# An antibody Fv against Sulfolobaceae ubiquitin

The starting design was an antibody Fv lying across the strands of ubiquitin from Sulfolobaceae and reaching onto the neighboring loops and helices. All structures and binding outcomes here were predicted by computation, and none was measured.

Target: MVKVILRGPLSNTFGQSIFLINDDNLISVLKNFDKFGLIIDQGKVKPGYIVLVNGKDSRLLDTVTLGDSDVVEIIPINHGG

Starting design: VH: QVQLQESGPGLVKPSETLSLTCTVSGFSVRLYAWHWVRQAPGKGLEWLGVIYGSGTTVYNTPFTSRLTISVDTSKNQFSLKLSSVTAADTAVYYCARLTVTDLDHWGQGTLVTVSS VL: EIVLTQSPDFQSVTPKEKVTITCRASQSVDSHLHWYQQKPDQSPKLLIKHASELVSGIPSRFSGSGSGTDFTLTINSLEAEDAATYYCQQDYDMPWTFGQGTKLEIK

A model of the two together, with the target as the first chain:
């Protein structure tokens, strides 16, 4: 189970701040709960979010297999300052 | 062994720019999020801002016009510049890696005094 | 910005006693509240993450509880080395904020 941590308003939107997801691919893990397409569009993370895998910026990572020890954080970024 | 170490001038004149560097050993600065936190003498902790691996920065509201956080991957360092300082910016400055995976690491802190 | 208010500001305590420190958030932070210990002339040290998760290597006499707006750090059977200032910190929403601190001294 991959642990997914939602920051800020995302936890209100999805009803809880921590999810345990049984999947090994980052995009599939995110799609598991992103029912309204708020975070993922066309297989990519939308602008306005930082997604960290074990504290590492996902935009700088090669494809990795996720497992029980892995933690994914989703951080919305304020654009209006 | 992971270590963070702040460096820079301990004394800065009012209206000038406070400039600090955090040298990281044991991890690459490239991938992680890096934070600056300060503590005025006898006071509590104040979060200043963060830089993510992508170069995205988020600053605490009072500092948005004065604060720049940057990364130098070739030297494995990240840095703080705080412009137009006053005596109110006198504090111990900490660099930190703050994460949910028990990788929470802090530098030892460096005192910066703003004085004529 | 989310304000964290700790209580008490200061407490003089006897070894072996149970100590309770509270943190109240100005709005819900769900479970995104963390506890730090800071000894004089040292950097902060993470004790508890996500309200109740004990950090690896931290003694089991430390525990945390709460969610939403009301949180508690508990030290069961205080030891002399636990004399320090304790901070709660939230990373629910930017900017991240700390409580004002609670200083524990040994009688």
């Amino acid at each position: 189970m991959v642990k997914v941590i939602l920051r800020g308003p995302l936890s209100n939107t999805f009803g809880q701040s921590i999810f345990l997801i049984n999947d090994d691919n980052l995009i599939s893990v995110l799609k598991n709960f992103d029912k309204f397409g708020l975070i993922i569009d066309q297989g990519k993370v939308k602008p306005g979010y930082i997604v960290l895998v074990n504290g590492k910026d996902s935009r700088l990572l090669d494809t990795v297999t996720l497992g029980d020890s892995d933690v994914v954080e989703i951080i919305p970024i304020n654009h209006g300052g | 062994q992971v270590q963070l170490q702040e460096s820079g001038p301990g004394l800065v004149k009012p209206s000038e720019t406070l400039s600090l560097t955090c040298t990281v050993s044991g991890f690459s600065v490239r991938l992680y999020a890096w934070h600056w936190v300060r503590q005025a003498p006898g006071k509590g902790l104040e979060w200043l801002g963060v830089i993510y691996g992508s170069g995205t920065t988020v600053y605490n509201t009072p500092f948005t016009s004065r604060l720049t956080i940057s990364v130098d991957t070739s030297k494995n360092q990240f840095s703080l510049k705080l412009s137009s300082v006053t005596a109110a910016d006198t504090a111990v400055y900490y660099c930190a890696r703050l994460t949910v995976t028990d990788l929470d690491h802090w530098g030892q802190g460096t005192l910066v005094t703003v004085s004529s | 910005e989310i304000v964290l208010t700790q209580s008490p500001d200061f407490q003089s305590v006897t070894p072996k006693e149970k100590v309770t420190i509270t943190c109240r958030a100005s709005q819900s932070v769900d479970s995104h509240l963390h506890w730090y210990q800071q000894k004089p002339d040292q950097s902060p040290k993470l004790l508890i993450k996500h309200a109740s998760e004990l950090v690896s290597g931290i003694p089991s006499r430390f525990s945390g509880s709460g969610s939403g707006t009301d949180f508690t750090l508990t030290i069961n059977s205080l030891e002399a080395e636990d004399a320090a200032t304790y901070y709660c910190q939230q990373d629910y929403d930017m900017p991240w904020t700390f409580g004002q601190g609670t200083k524990l001294e040994i009688k």

The prefixes H: and L: mark the binder's heavy and light chains, and unprefixed residues belong to the target. Numbering runs sequentially along each chain.

In CDR-H1, H:Leu31 rested against Lys56, Leu60 and Leu61 and shared a backbone hydrogen bond with Asp57, while H:Tyr32 covered Gly55 and Lys56. In CDR-H2, H:Tyr52 met the hydrophobic strand residues Ile50, Leu52 and Ile75, and H:Ser54 hydrogen-bonded to Asp57. CDR-H3 set H:Val100 against Ile5, Val71 and Glu73. The light chain held the target's N-terminal region, where L:His32 and L:Asp91 engaged Arg7 and L:Tyr92 lay along Gly8.

## The strands and the turn at Gly8

The first variant combined H:Thr101→Val in CDR-H3 with L:Tyr92→Phe in CDR-L3, and it came out level with the starting design in the prediction. Valine, similar in shape to threonine, kept the contact with Val71. Without its hydroxyl, L:Phe92 lost the hydrogen bonds to Ser11 and Asn12, but it packed against Gly8 and Ser11 and retained the backbone bond to Gly8. The starting design remained the baseline.

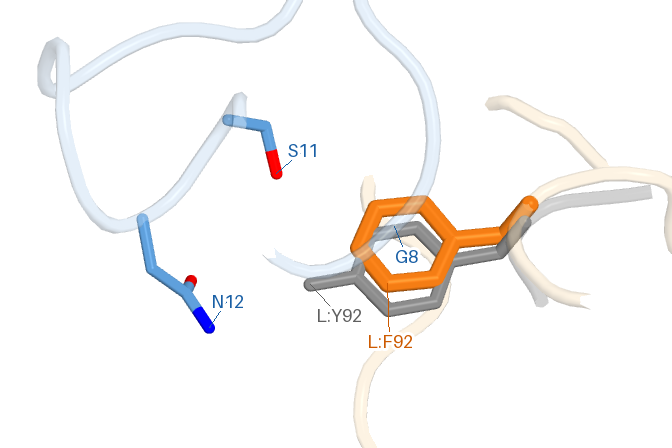
L:Tyr92→Phe beside Gly8, Ser11 and Asn12, with the old side chain in gray, the new one in orange and target residues in blue. Only one of the repeated predictions is pictured each time, with dashes for its possible hydrogen bonds; the discussion ignores those that don't recur across predictions.

Pairing H:Tyr52→Phe with the same L:Tyr92→Phe was favored by the calculation, and this became the baseline. H:Phe52 stayed on Ile50 and Ile75 but left Leu52, L:Phe92 held only Gly8, and H:Val58 picked up Ile77. That last contact had also appeared in the previous variant, so the contacts offered no clear explanation, and neither change could be credited alone.

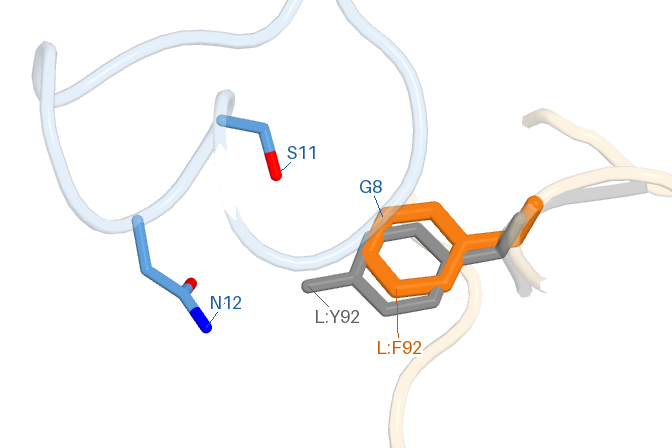
L:Tyr92→Phe in this pairing, shown with Gly8, Ser11 and Asn12.

L:Asp91→Glu left the prediction about where it was and was not kept. The longer CDR-L3 acid preserved the backbone hydrogen bond to Arg7, but gave up the salt bridge and approached the like-charged Glu73. Since this cost little, the salt bridge was probably not essential.

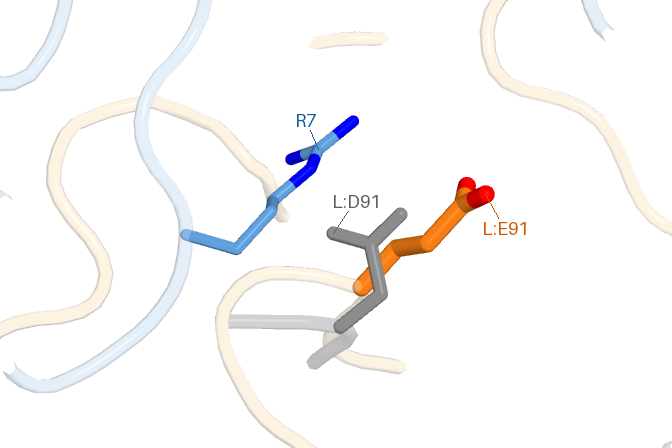
L:Asp91→Glu next to the target's Arg7.

## CDR-H1 at the Gly55 loop, and the light chain at Arg7

With H:Ala33→Ser alone, the design was expected to be a stronger binder, and the serine was carried forward. Alanine had only grazed Gly55, and serine lightly brushed both Gly55 and Leu52. Farther away, L:His32 gained a hydrogen bond to Ser17 and L:Phe92 settled against Ser11, while L:Asp30 lost its bond to Ser11. A small hydroxyl may have adjusted how the Fv sat, though such faint local contacts left the cause uncertain.

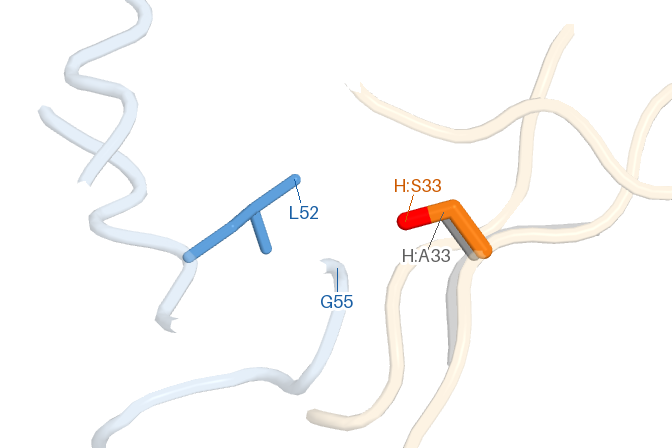
H:Ala33→Ser facing Leu52 and Gly55.

Changing its neighbors, H:Leu31→Ile and H:Tyr32→Ala, put the variant far behind in the prediction. Isoleucine kept Lys56 but lost Leu60, Leu61 and the backbone bond to Asp57. Alanine scarcely reached Gly55, where the ring had covered both Gly55 and Lys56. Branching next to the backbone and removing a ring could each have loosened the hold on this loop, and both changes were dropped.

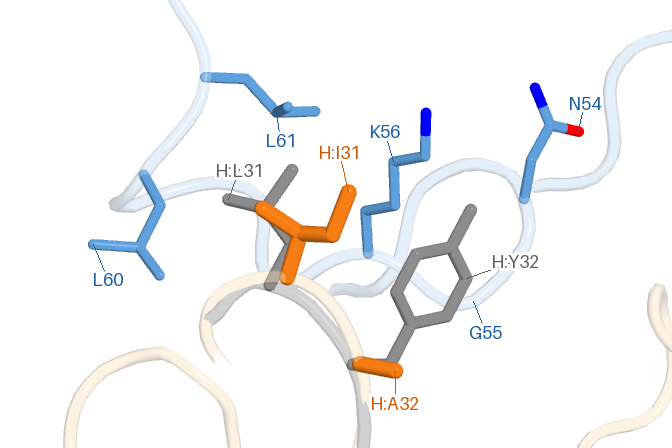
H:Leu31→Ile and H:Tyr32→Ala against Asn54, Gly55, Lys56, Leu60 and Leu61.

The variant carrying L:His32→Phe in CDR-L1 and L:Trp96→Tyr in CDR-L3 came out ahead in the prediction. Histidine's hydrogen bonds to Arg7 and Ser17 gave way to phenylalanine packing against Ile5, Arg7 and Ser17. L:Tyr96 hydrogen-bonded to Arg7, whereas tryptophan had made no persistent contact. Arginine offers both a packing surface and hydrogen-bond donors, so the ring and hydroxyl may have complemented each other. Both entered the baseline.

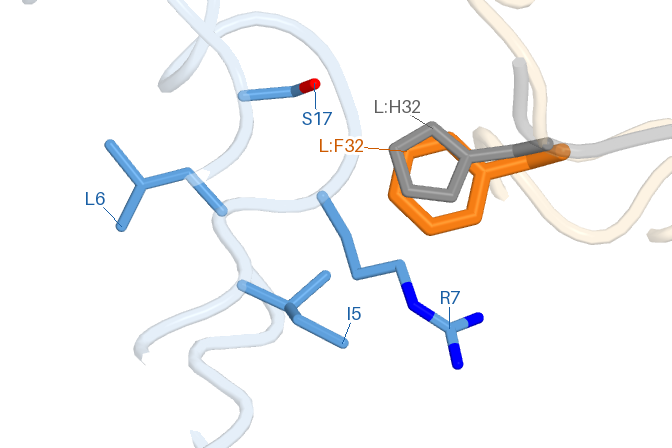
L:His32→Phe among Ile5, Leu6, Arg7 and Ser17.

H:Ser33→His was strongly disfavored by the calculation, so serine stayed. Histidine made the same glancing contacts with Leu52 and Gly55, but H:Leu31 came off Leu60 and L:Phe92 came off Ser11. A plausible reading was that the site had little spare room, and the ring disturbed the surrounding fit without adding any packing of its own.

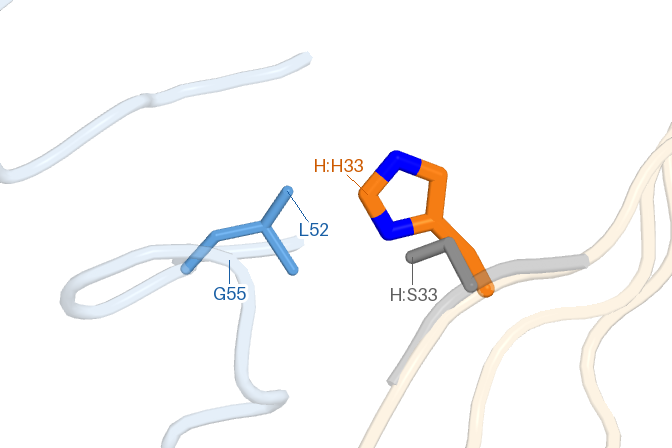
H:Ser33→His near Leu52 and Gly55.

With H:Ser33→Asp and H:Ser54→Asp together, the Fv was expected to be a much weaker binder, and the pair was discarded. The variant could not be placed reliably on the target, so its contacts were unknown. H:Ser54 had hydrogen-bonded to Asp57, and a carboxylate there would probably repel that acid. A charge at H:33 might also have been costly, and the two effects could not be separated.

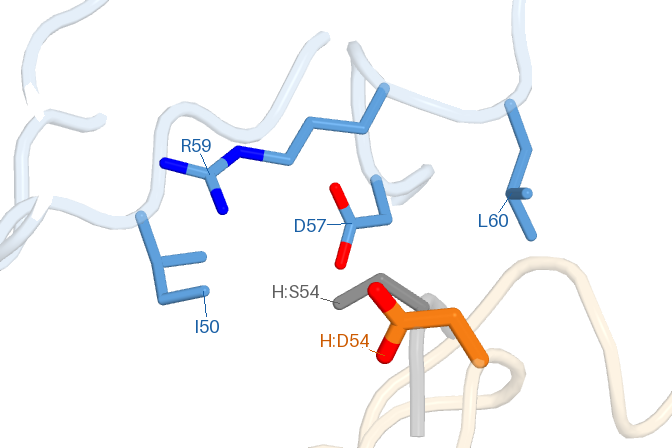
H:Ser54→Asp, with the variant laid onto the earlier design's pose, near Ile50, Asp57, Arg59 and Leu60.

## The light-chain loops along the first strand

L:Phe92→Thr with L:Met94→Leu made no appreciable difference to the calculation, and the baseline stood. Threonine lost the ring's packing against Gly8 and Ser11 yet kept the backbone bond to Gly8. Leucine, like methionine, only skimmed Ile75. This suggested that the main chain at L:92 mattered more than an aromatic side chain.

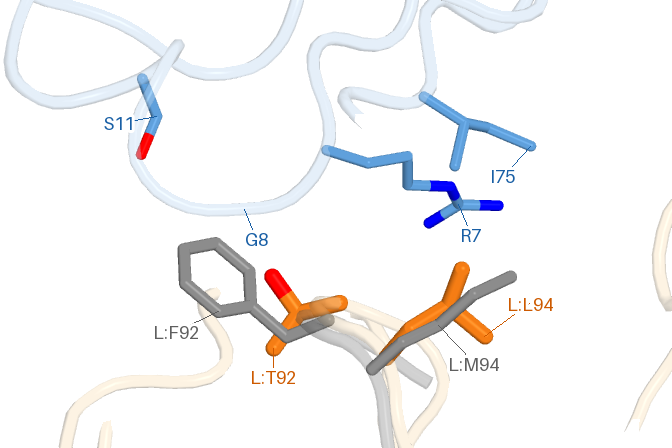
L:Phe92→Thr and L:Met94→Leu with Arg7, Gly8, Ser11 and Ile75.

L:Asp91→Leu was expected to bind about as well as the baseline and was not adopted. The salt bridge to Arg7 disappeared while the backbone hydrogen bond survived. H:Val100 shifted its contact from Glu73 to Arg7, and heavy-chain packing against Ile75 and Val71 was lost. As with glutamate, the ion pair appeared dispensable.

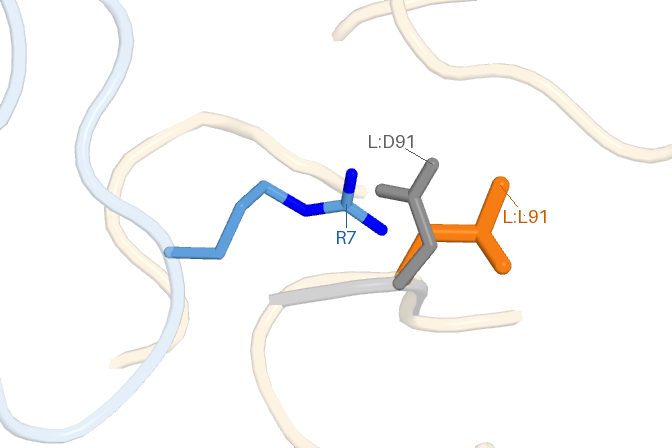
L:Asp91→Leu alongside Arg7.

H:Tyr32→Phe together with L:Phe32→Ile came out behind in the prediction and was set aside. The heavy-chain ring still covered Gly55 and Lys56. L:Ile32 kept Ile5 and reached Ile18, but let go of Arg7 and Ser17. The contacts pointed to the missing ring over Arg7 as the likelier cause, although neither change was tested alone.

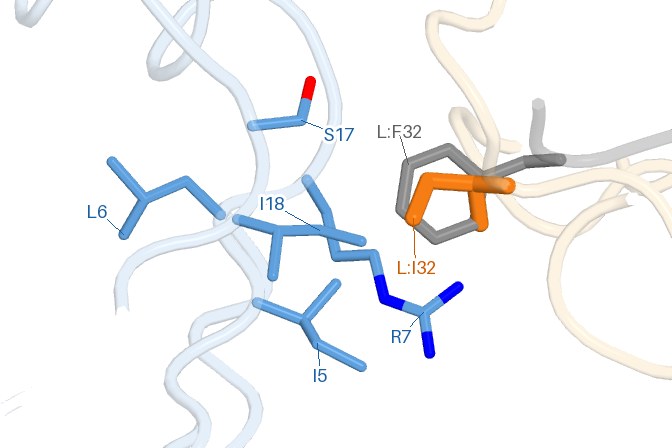
L:Phe32→Ile among Ile5, Leu6, Arg7, Ser17 and Ile18.

## CDR-H3 and CDR-H2 across the strands

For H:Val100→Pro with H:Thr101→Val, the prediction was essentially unchanged, and neither was retained. Proline lay against Glu73, as valine did in the baseline, and H:Val101 added Asn54 to the existing Val71 contact. For a second time, a variant lacking the hydroxyl at H:101 was tolerated.

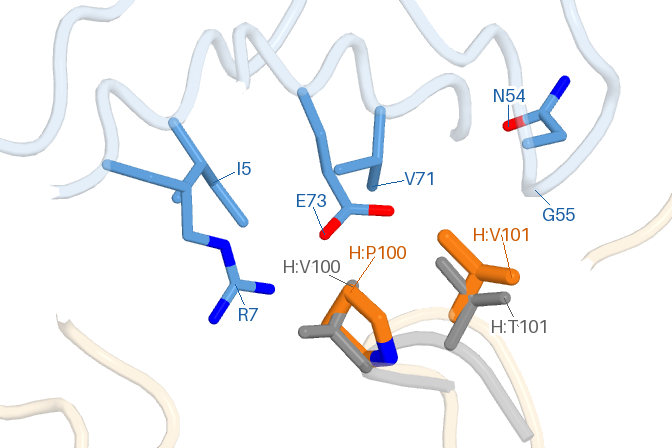
H:Val100→Pro and H:Thr101→Val with Ile5, Arg7, Asn54, Gly55, Val71 and Glu73.

H:Val100→Tyr combined with L:Phe92→Leu was favored by the calculation and became the baseline. Where valine had touched Glu73, tyrosine spread over Lys3, Ile5 and Val71. L:Leu92 kept the backbone bond to Gly8 but lost the packing against Gly8 and Ser11. A broad ring plausibly suited those hydrophobic residues and the lysine's aliphatic stem, though the gain belonged to the pair.

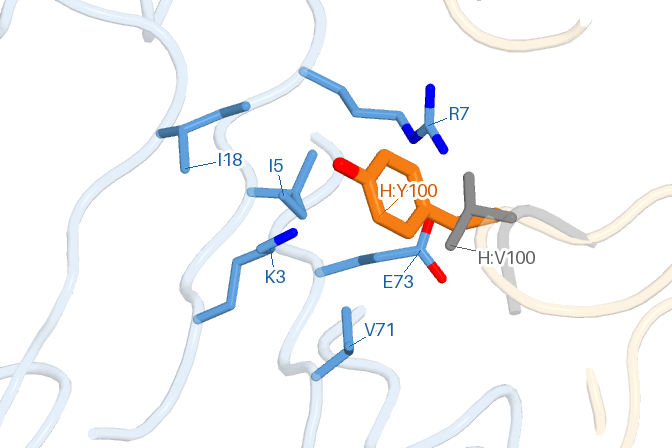
H:Val100→Tyr shown with Lys3, Ile5, Arg7, Ile18, Val71 and Glu73.

Next came H:Tyr100→Arg with L:Phe32→Ile, which fell far behind in the prediction. Arginine abandoned Lys3, Ile5 and Val71 and only brushed Arg7, another positive residue. Isoleucine lay against Ser17 and Ile18, losing Ile5 and Arg7, and CDR-H2 lost packing by H:Thr56 and H:Val58. New contacts, including a salt bridge from L:Glu53 to Lys3, did not compensate. Removing both rings from around Ile5 probably cost too much packing, and the baseline kept them.

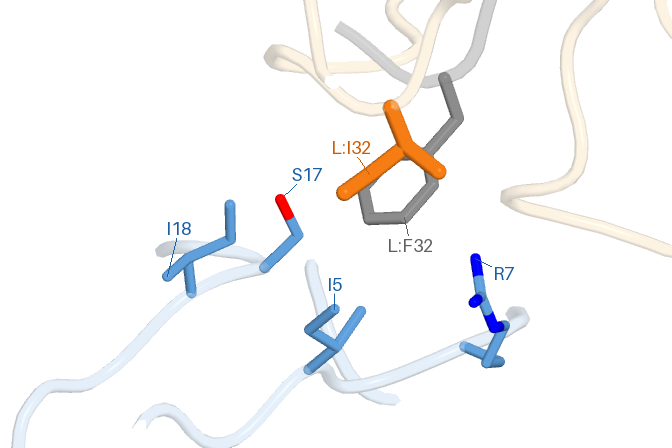
L:Phe32→Ile in this pairing, beside Ile5, Arg7, Ser17 and Ile18.

The reversion H:Phe52→Tyr was neither favored nor disfavored by the calculation, so phenylalanine remained. Tyrosine held Ile50 and Ile75 and regained Leu52. In this background, the hydroxyl seemed to matter little to the ring's fit on the hydrophobic patch.

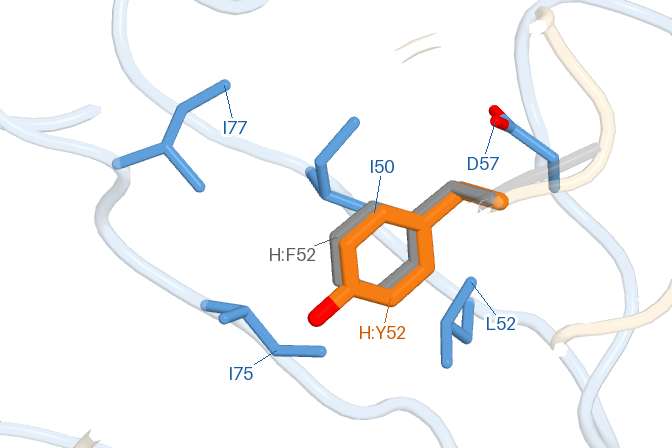
H:Phe52→Tyr with Ile50, Leu52, Asp57, Ile75 and Ile77.

## The interface as a whole

The best design carried H:Ala33→Ser, H:Tyr52→Phe, H:Val100→Tyr, L:His32→Phe, L:Tyr92→Leu and L:Trp96→Tyr. It came out far ahead of the starting design in the prediction, with a confidently modelled interface.

Final design: VH: QVQLQESGPGLVKPSETLSLTCTVSGFSVRLYSWHWVRQAPGKGLEWLGVIFGSGTTVYNTPFTSRLTISVDTSKNQFSLKLSSVTAADTAVYYCARLTYTDLDHWGQGTLVTVSS VL: EIVLTQSPDFQSVTPKEKVTITCRASQSVDSFLHWYQQKPDQSPKLLIKHASELVSGIPSRFSGSGSGTDFTLTINSLEAEDAATYYCQQDLDMPYTFGQGTKLEIK

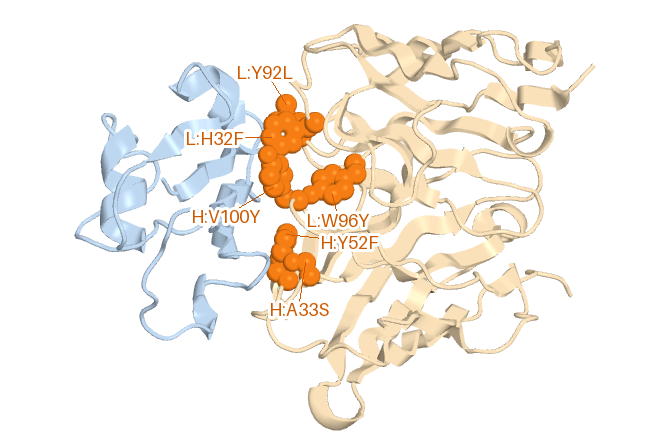
The whole final complex, with the target in pale blue, the binder in pale orange and side chains that differ from the start as orange spheres.

The predictions favored designs with aromatic rings across the target's strands: H:Tyr100 over Lys3, Ile5 and Val71, L:Phe32 over Ile5 and Arg7, and either phenylalanine or tyrosine at H:52 over Ile50 and Ile75. Around Gly55 to Asp57, they favored keeping H:Leu31, a ring at H:32 and the neutral hydrogen-bonding H:Ser54, along with a small serine at H:33, the only improvement traced to a single change.

At L:91 and L:92, backbone hydrogen bonds to Arg7 and Gly8 persisted through quite different side chains, leaving more freedom there. L:Tyr96 arrived in a favored pair, but its bond to Arg7 was not among the final design's main contacts.

The predictions argued against histidine, and probably other bulky residues, at H:33. From paired changes, they also disfavored acids at H:33 and H:54, reduced packing at H:31 and H:32, and replacing the rings near Ile5 with isoleucine at L:32 or arginine at H:100.